# Side-chain variants of a minibinder against a bacterial cell division inhibitor

The starting design was an 88-residue minibinder that laid one face of its β-sheet against a helical stretch of a bacterial cell division inhibitor. All structures were computed rather than measured, so every effect on binding is a prediction.

Target sequence: MKIYRLHKKQNLPISKSQAWEFLSSPKNLKTITPDYMGFNILSGGDKPMFAGQIIQYIVTPVLGIKTKWVTEIAHVVDGEYFVDEQRFGPYALWHHKHFIKEIDGGVEMEDIIDYKLPMGFLGQLVHPILVKPKLEEIFNYRTNKLEELFGKY

Starting binder sequence: ERIVRFRLSKKRIVEFEVDEGNIDVEDIAKRLIKEVPDATKYYDEFFGFYAYIYTNEDGEDVVFTYFPLLGILLQFINNELVEKIRKR

Folding the sequences together gives this model.
């Protein structure tokens, strides 16, 4: 029963307010997600972010069939960070912390994802070959897209 | 014209001749499964793969994972990746 962690930091030459406005809108997630993911918000994405918010969408998990994903916004500290958690979806655990911190000349954005595969020991065998590399690919796309939108720090 | 080999046990190796420009991973997986008819079969709907699991006559734990949408077949022996084939 292994819990994996993906931990990414990225600096952008924008204000903390600009970063917060972008990150706190669920529809912007599609902008920074690769097209092959088939990302589509079904409900809950049309309101400002708040703790307890339920967002439903369709995605293709890294290696799988298109599936419904239900996210809860579990915690929000306005302008500072938020946490989203999978309530229904393809992972046994998916817990994503989003932090922003003002730095000289911009912001540091930090993403910490703790996740667990549903497949027991099979998940441990395939994680380094397929799952981890695909997640790295998705976050690399996200990094590049954010630089296209906001500039390089 | 490549030979792909899978070690099923210390005494049993199966070989398949493949066209390197067009490897038919599905055909190899189907033929390979016939060589291990007693393997436990598992399918993961969310991640889209099959697993075939058995312990061979030498006490080694063998796992094949086949990902039809990706065109990938992997072999693990005692939890170590020992063979990988990929559709071109």
């Amino acid at each position: 029963m292994k819990i994996y962690r993906l931990h990414k930091k990225q600096n952008l030459p924008i204000s903390k307010s600009q970063a917060w406005e972008f990150l706190s809108s669920p529809k912007n997630l599609k902008t920074i997600t690769p097209d092959y993911m088939g990302f589509n918000i079904l409900s809950g994405g049309d309101k400002p972010m708040f703790a307890g918010q339920i967002i439903q969408y369709i995605v293709t998990p890294v290696l799988g069939i298109k599936t419904k994903w239900v996210t809860e916004i579990a915690h929000v500290v306005d302008g500072e960070y938020f946490v989203d958690e999978q309530r229904f979806g393809p992972y046994a655990l998916w817990h994503h912390k989003h932090f922003i911190k003002e730095i000289d000349g911009g912001v540091e954005m930090e993403d910490i994802i703790d996740y667990k595969l549903p497949m027991g020991f099979l998940g441990q065998l395939v994680h380094p070959i397929l799952v981890k590399p695909k997640l790295e690919e998705i976050f690399n796309y996200r990094t590049n897209k954010l630089e296209e939108l906001f500039g390089k720090y | 014209e490549r030979i792909v080999r899978f070690r099923l046990s210390k005494k049993r190796i199966v070989e398949f001749e493949v066209d390197e420009g067009n490897i038919d991973v599905e055909d190899i997986a189907k033929r390979l499964i016939k060589e291990v008819p007693d393997a436990t079969k598992y399918y993961d709907e969310f991640f889209g793969f099959y697993a075939y699991i058995y312990t061979n006559e030498d006490g080694e734990d063998v796992v094949f994972t086949y990902f039809p949408l990706l065109g990938i077949l992997l072999q693990f022996i005692n939890n170590e990746l020992v063979e990988k084939i990929r559709k071109r």

Binder strands 3 to 6 covered a nonpolar surface formed by target Met119, Leu122, Leu125, Val126, Ile129 and Leu130. The binder loop carrying Glu45, Phe46 and Phe47 reached toward neighbouring target loops, meeting Ile65, Pro90, Tyr91 and Leu117 to Met119. Each mutant was made from, and compared with, the best design so far, called the baseline.

## 1. L70E

Binder Leu70, in a loop, only grazed target Leu63 and Leu130. With glutamate there, the model rated binding more likely, and the mutant became the baseline. Glu70 lightly touched target Leu130 and Lys134, while binder Phe46 gained contact with target Val59, and binder Phe67 with target Ile129. An acidic side chain probably suited the nearby lysine.

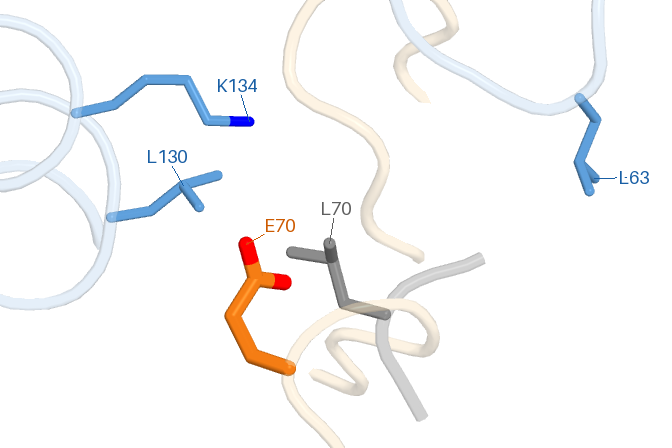
L70E beside target Leu63, Leu130 and Lys134, with the old side chain gray, the new one orange and target residues blue. In every panel, a dashed line is a polar contact in that particular model; only those that persist from model to model count as bonds in the text.

## 2. D44F

Phenylalanine replaced binder Asp44, which brushed target Met119 from strand 3. By the model, this mutant was far less likely to bind, and it was set aside. It could not be placed reliably on the target, leaving no contacts to explain the result.

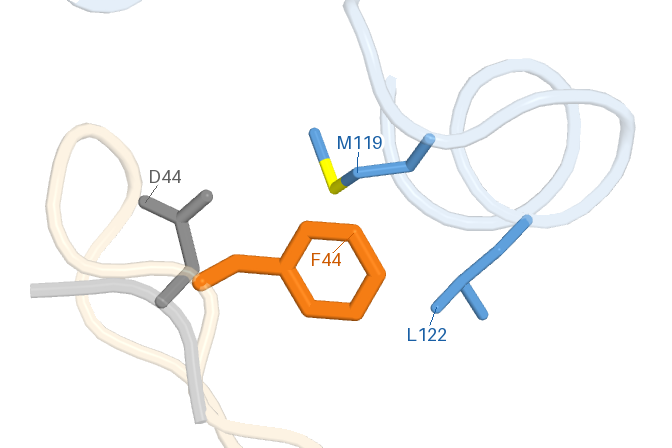
D44F laid onto the earlier design's pose, near target Met119 and Leu122.

## 3. N79S

Binder Asn79, a loop residue resting on target Leu125, was shortened to serine. Predicted binding became far less likely, and the baseline stood. No dependable arrangement of the complex emerged, so the cause remained unclear.

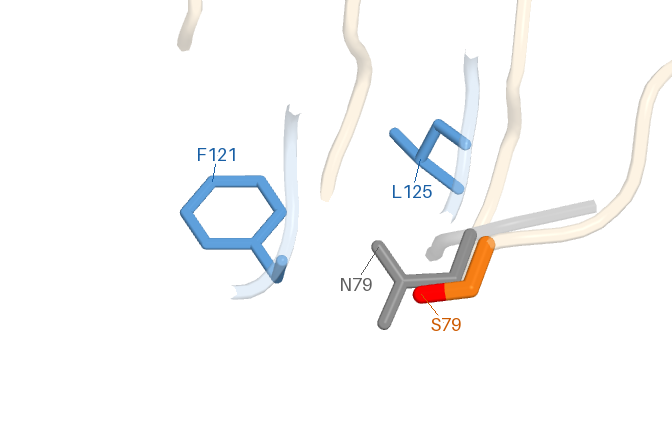
N79S with target Phe121 and Leu125.

## 4. Y42K+L74A

In the baseline, binder Tyr42 on strand 3 had no consistent target contact, while Leu74 on strand 6 lay against target Ile129. The double mutant was more likely to bind, by the model, and both edits were carried forward. Lys42 made no steady contact either, and Ala74 only skimmed Ile129. However, binder Asp44, Phe47 and Thr65 gained packing against target Met119, Pro118 and Val126, respectively. The sheet may have settled more closely, though neither edit could be credited separately.

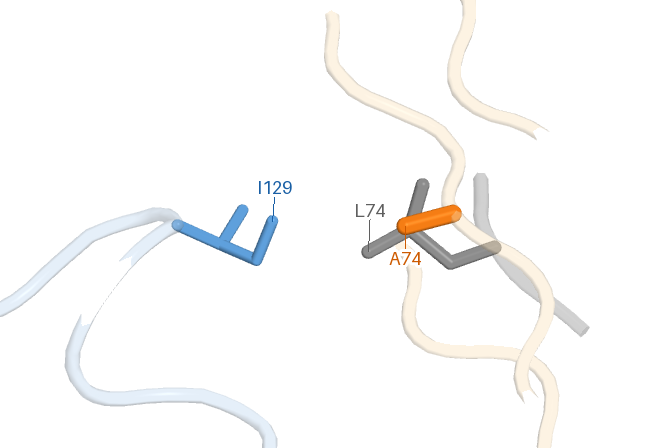
L74A beside target Ile129.

## 5. F67D+E70P

Binder Phe67 on strand 5 covered target Val126, Ile129 and Leu130, and binder Glu70 now packed against Leu130 and formed a salt bridge with target Lys134. The model judged the mutant less likely to bind, and neither edit was kept. Asp67 retained Leu130 and took over the salt bridge, while Pro70 had no stable contact. A backbone hydrogen bond also appeared between binder Phe47 and Lys134, but these polar interactions apparently did not offset the lost nonpolar packing or possible strain from proline.

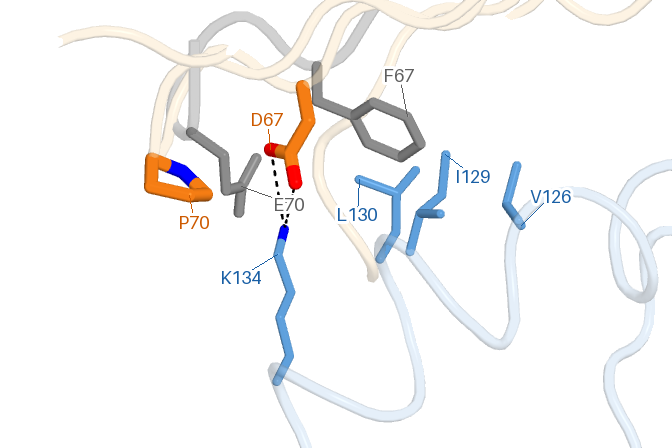
F67D+E70P with target Val126, Ile129, Leu130 and Lys134.

## 6. F46I+F49Y

Binder Phe46 nestled among target Val59, Pro61, Thr67 and Pro90, while binder Phe49 on strand 4 met target Met119, Leu122 and Val126. Together the edits lowered the modelled likelihood of binding and were dropped. Ile46 kept only Pro90, and Tyr49 only Val126. Fresh contacts from binder Lys42 and Ile53 seemingly failed to compensate, and the share of each edit was unresolved.

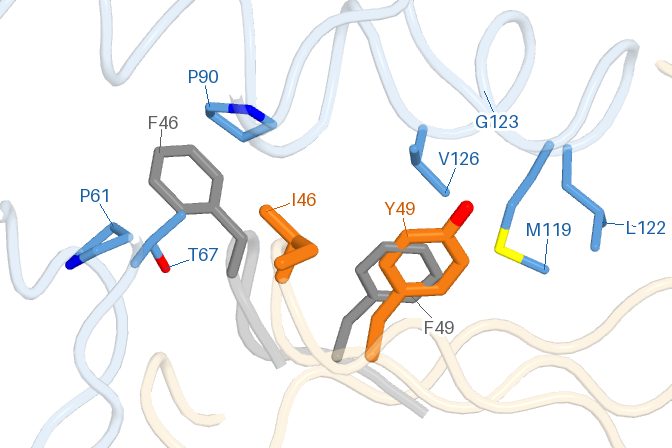
F46I+F49Y with target Pro61, Thr67, Pro90, Met119, Leu122 and Val126.

## 7. F49L

Binder Phe49, spanning target Met119, Leu122 and Val126, was changed to leucine. Binding was less likely in the model, so phenylalanine stayed. Leu49 reached only Met119, and among other shifts binder Phe47 lost target Tyr91. Leucine preserved the nonpolar character but probably lacked the ring's reach from the target loop to the helix.

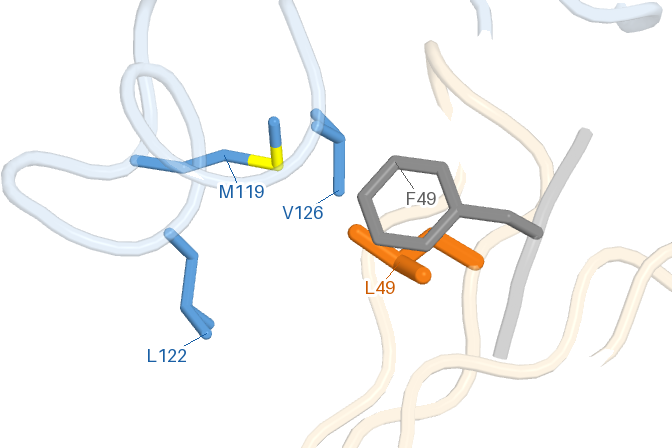
L49, from the edit F49L, near target Met119, Leu122 and Val126.

## 8. D44W

Tryptophan replaced binder Asp44, which by now sat against target Met119. This mutant was computed to be more likely to bind and became the baseline. Trp44 lay across target Pro118 and Met119, and binder Phe46 gained target Tyr91. The broad indole plausibly covered this nonpolar loop better than a carboxylate. Aromatic character alone was not a sufficient explanation, because phenylalanine had fared very poorly here, albeit on an earlier baseline.

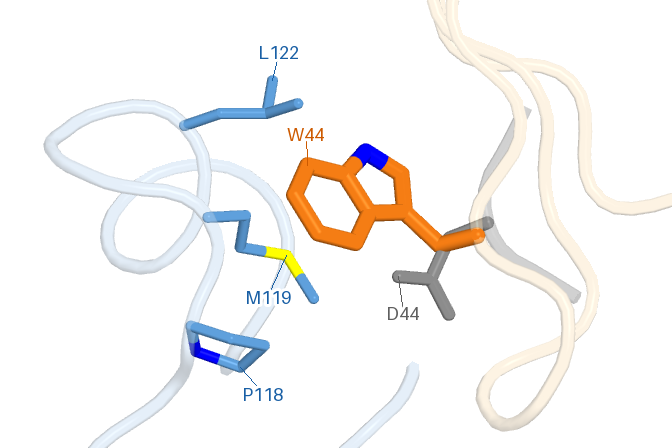
D44W with target Pro118, Met119 and Leu122.

## 9. F46W

Binder Phe46, now surrounded by target Val59, Pro61, Thr67, Pro90 and Tyr91, was enlarged to tryptophan. The model made binding less likely, and the edit was discarded. Trp46 reached target Trp69 but gave up Tyr91, suggesting that the larger ring sat differently in a pocket better matched to phenylalanine.

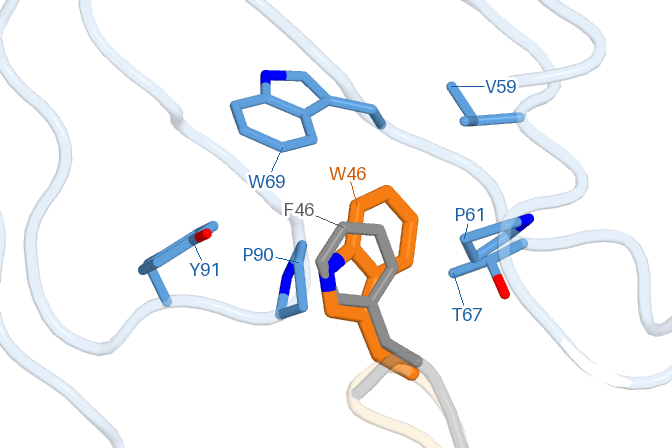
F46W among target Val59, Pro61, Thr67, Trp69, Pro90 and Tyr91.

## 10. F76Y

This edit added a hydroxyl to binder Phe76, which leaned on target Leu125 and Ile129 from strand 6. The mutant was far less likely to bind, by the model, and was not retained. Tyr76 kept that packing and formed a hydrogen bond to the Leu125 backbone, so the contacts did not explain the drop. Stripping water from the hydroxyl may have cost more than the bond returned.

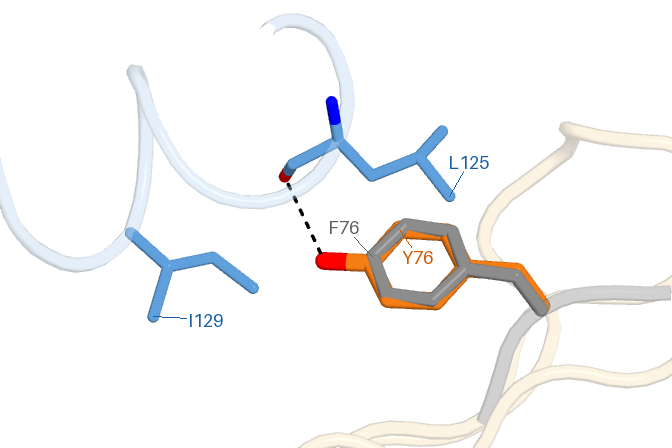
F76Y beside target Leu125 and Ile129.

## 11. F46V

Valine replaced binder Phe46 in the pocket lined by target Val59, Pro61, Thr67, Pro90 and Tyr91. The predicted likelihood of binding fell sharply, leaving the baseline unchanged. Val46 touched only Thr67 and Pro90 and was probably too short to fill the space.

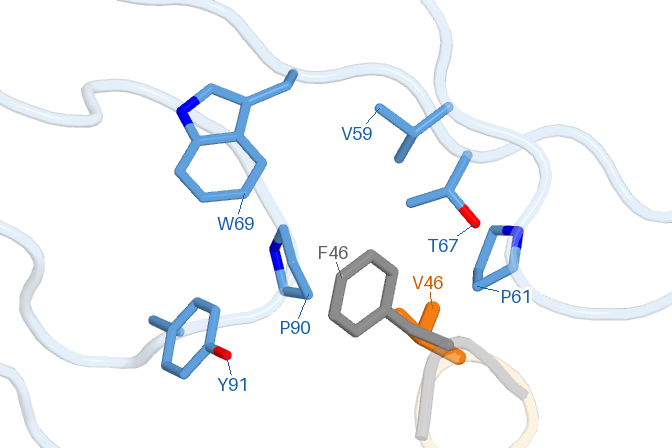
F46V among target Val59, Pro61, Thr67, Trp69, Pro90 and Tyr91.

## 12. F46Y+F49Y

Tyrosines replaced both binder Phe46, in that same pocket, and binder Phe49, over target Met119, Leu122 and Val126. According to the model, binding was far less likely, and both phenylalanines remained. Tyr46 preserved the pocket contacts, while Tyr49 lost Leu122. So modest a change hardly accounted for the outcome, which may have reflected hydroxyls placed in largely nonpolar surroundings.

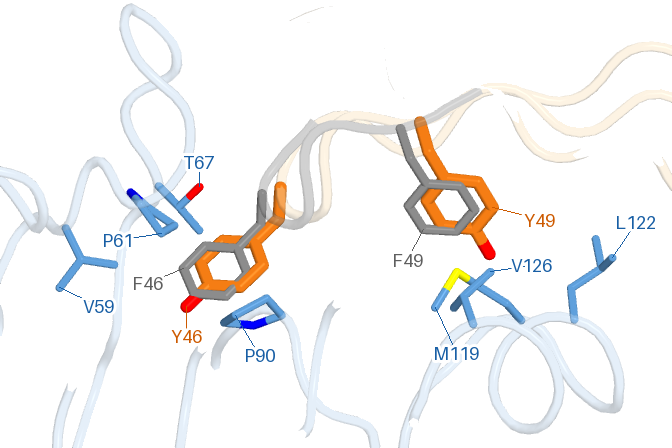
F46Y+F49Y with target Val59, Pro61, Thr67, Pro90, Met119, Leu122 and Val126.

## 13. E70L

Binder Glu70, which touched target Leu130 and paired with target Lys134, was returned to leucine. The reversion was less likely to bind in the model, so glutamate was kept. Leu70 still met Leu130 but could not form the salt bridge, supporting the inference that charge mattered here.

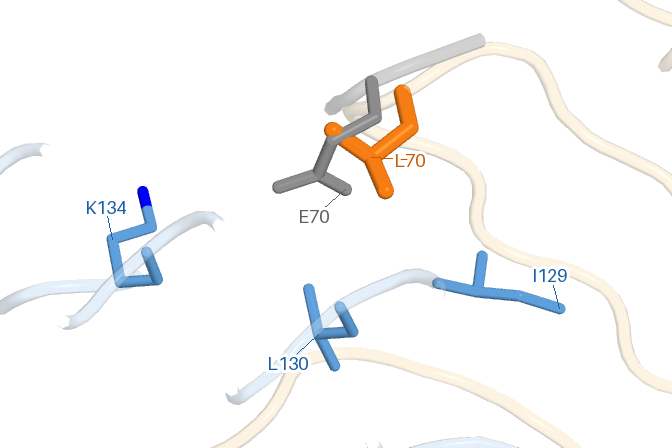
E70L near target Ile129, Leu130 and Lys134.

## 14. F46H

Histidine took the place of binder Phe46 against target Val59, Pro61, Thr67, Pro90 and Tyr91. Modelled binding became less likely, and the baseline held. His46 formed a hydrogen bond with Thr67 but packed only against that residue and Pro90. The smaller, polar ring apparently surrendered more packing than its hydrogen bond was worth.

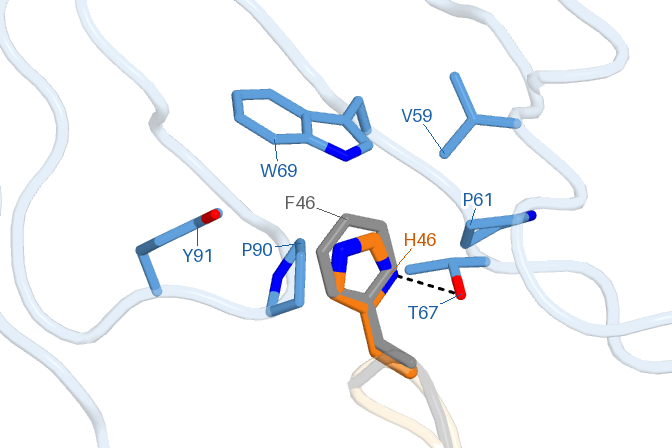
F46H among target Val59, Pro61, Thr67, Trp69, Pro90 and Tyr91.

## 15. V63T

Binder Val63 on strand 5, in glancing contact with target Leu122 and Leu125, became threonine. The model found the mutant about as likely to bind as the baseline, which stayed in place. Thr63 grazed only Leu122. A loosely engaged position could presumably tolerate a polar side chain of similar shape.

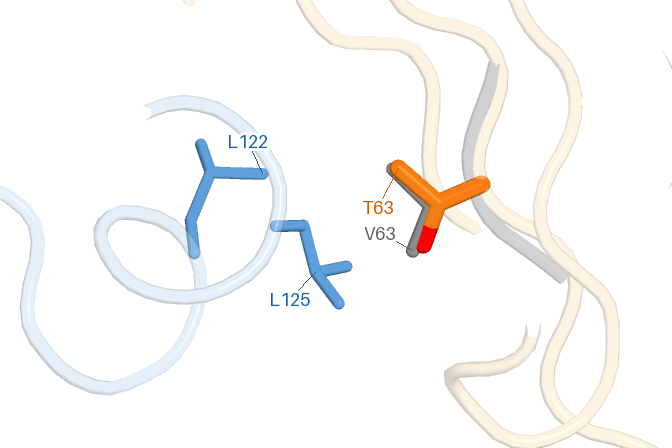
V63T near target Leu122 and Leu125.

## 16. T40V+N79E

Binder Thr40 on strand 3 had no lasting target contact, and binder Asn79 now rested on target Phe121. The pair of edits made binding less likely by the model and was not adopted. Val40 remained unengaged and Glu79 still met Phe121, so the contacts revealed neither the cause nor the edit responsible.

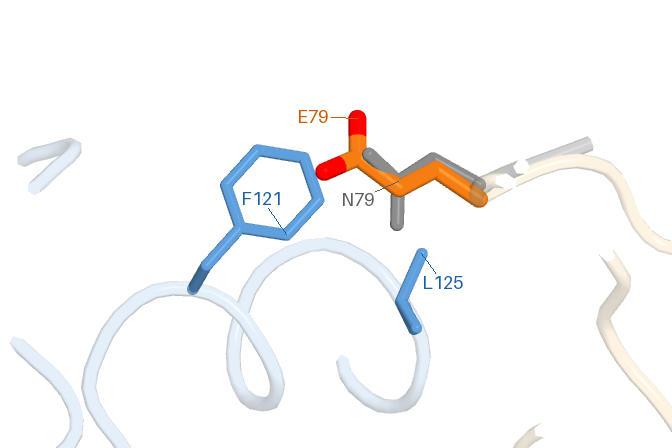
N79E with target Phe121 and Leu125.

## 17. F67L+N79F

These edits altered binder Phe67, lying across target Val126, Ile129 and Leu130, and binder Asn79, beside target Phe121. The mutant was predicted to be far less likely to bind and was set aside. Phe79 added target Leu125, but Leu67 held only Leu130. Binder Phe49 and Ile72 also lost target Leu122 and Ile129, respectively. Thinner coverage of the helical surface was a plausible cause, although either edit could have contributed.

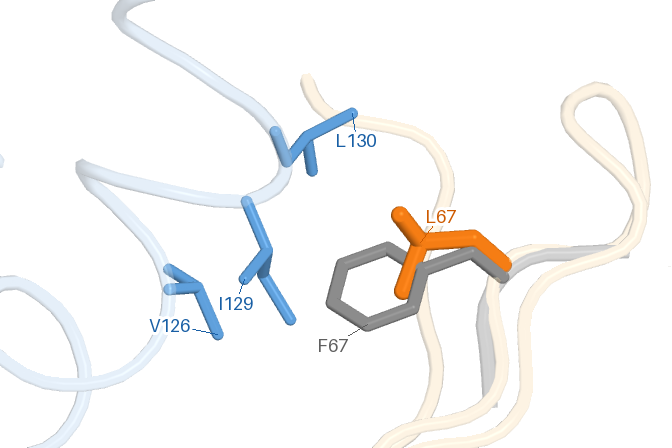
F67L beside target Val126, Ile129 and Leu130.

## The final design and the target's preferences

The best design was mutant 8, which carried Y42K+D44W+L70E+L74A. By the model, it was far more likely to bind than the start, and its interface was predicted with confidence.

Final binder sequence: ERIVRFRLSKKRIVEFEVDEGNIDVEDIAKRLIKEVPDATKKYWEFFGFYAYIYTNEDGEDVVFTYFPLEGILAQFINNELVEKIRKR

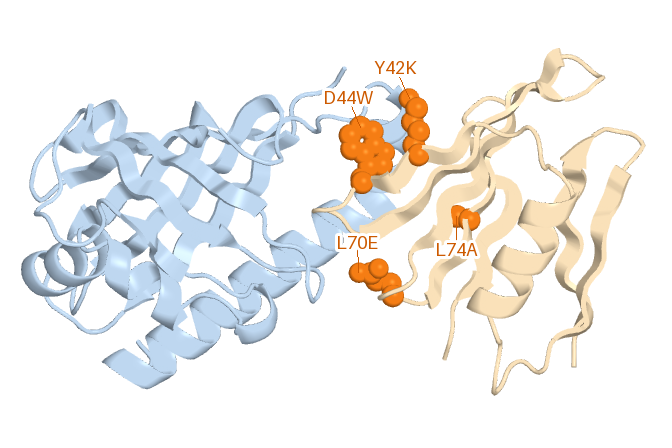
The whole final complex, with the target pale blue, the binder pale orange and the side chains that differ from the start as orange spheres.

The predictions favored a broad nonpolar face rich in aromatic rings. Binder position 46 was best served by phenylalanine, in the pocket of target Val59, Pro61, Thr67, Pro90 and Tyr91. Its neighbour Phe47, never varied, covered target Leu117 to Met119. Binder Phe49, Phe67 and Phe76 carried the interface along the helical surface from target Leu122 to Leu130, although the evidence for Phe67 came only from double mutants. Around this core, the model preferred tryptophan at binder position 44, over target Pro118 and Met119, and glutamate at 70, opposite target Lys134. Binder Lys42 and Ala74 were favored as a pair, and position 63 accepted valine or threonine.

The predictions argued against shrinking the tested phenylalanines, enlarging Phe46, placing phenylalanine at 44 or replacing Asn79. They also disfavored polar groups in the aromatic core, even where these formed a new hydrogen bond to the target.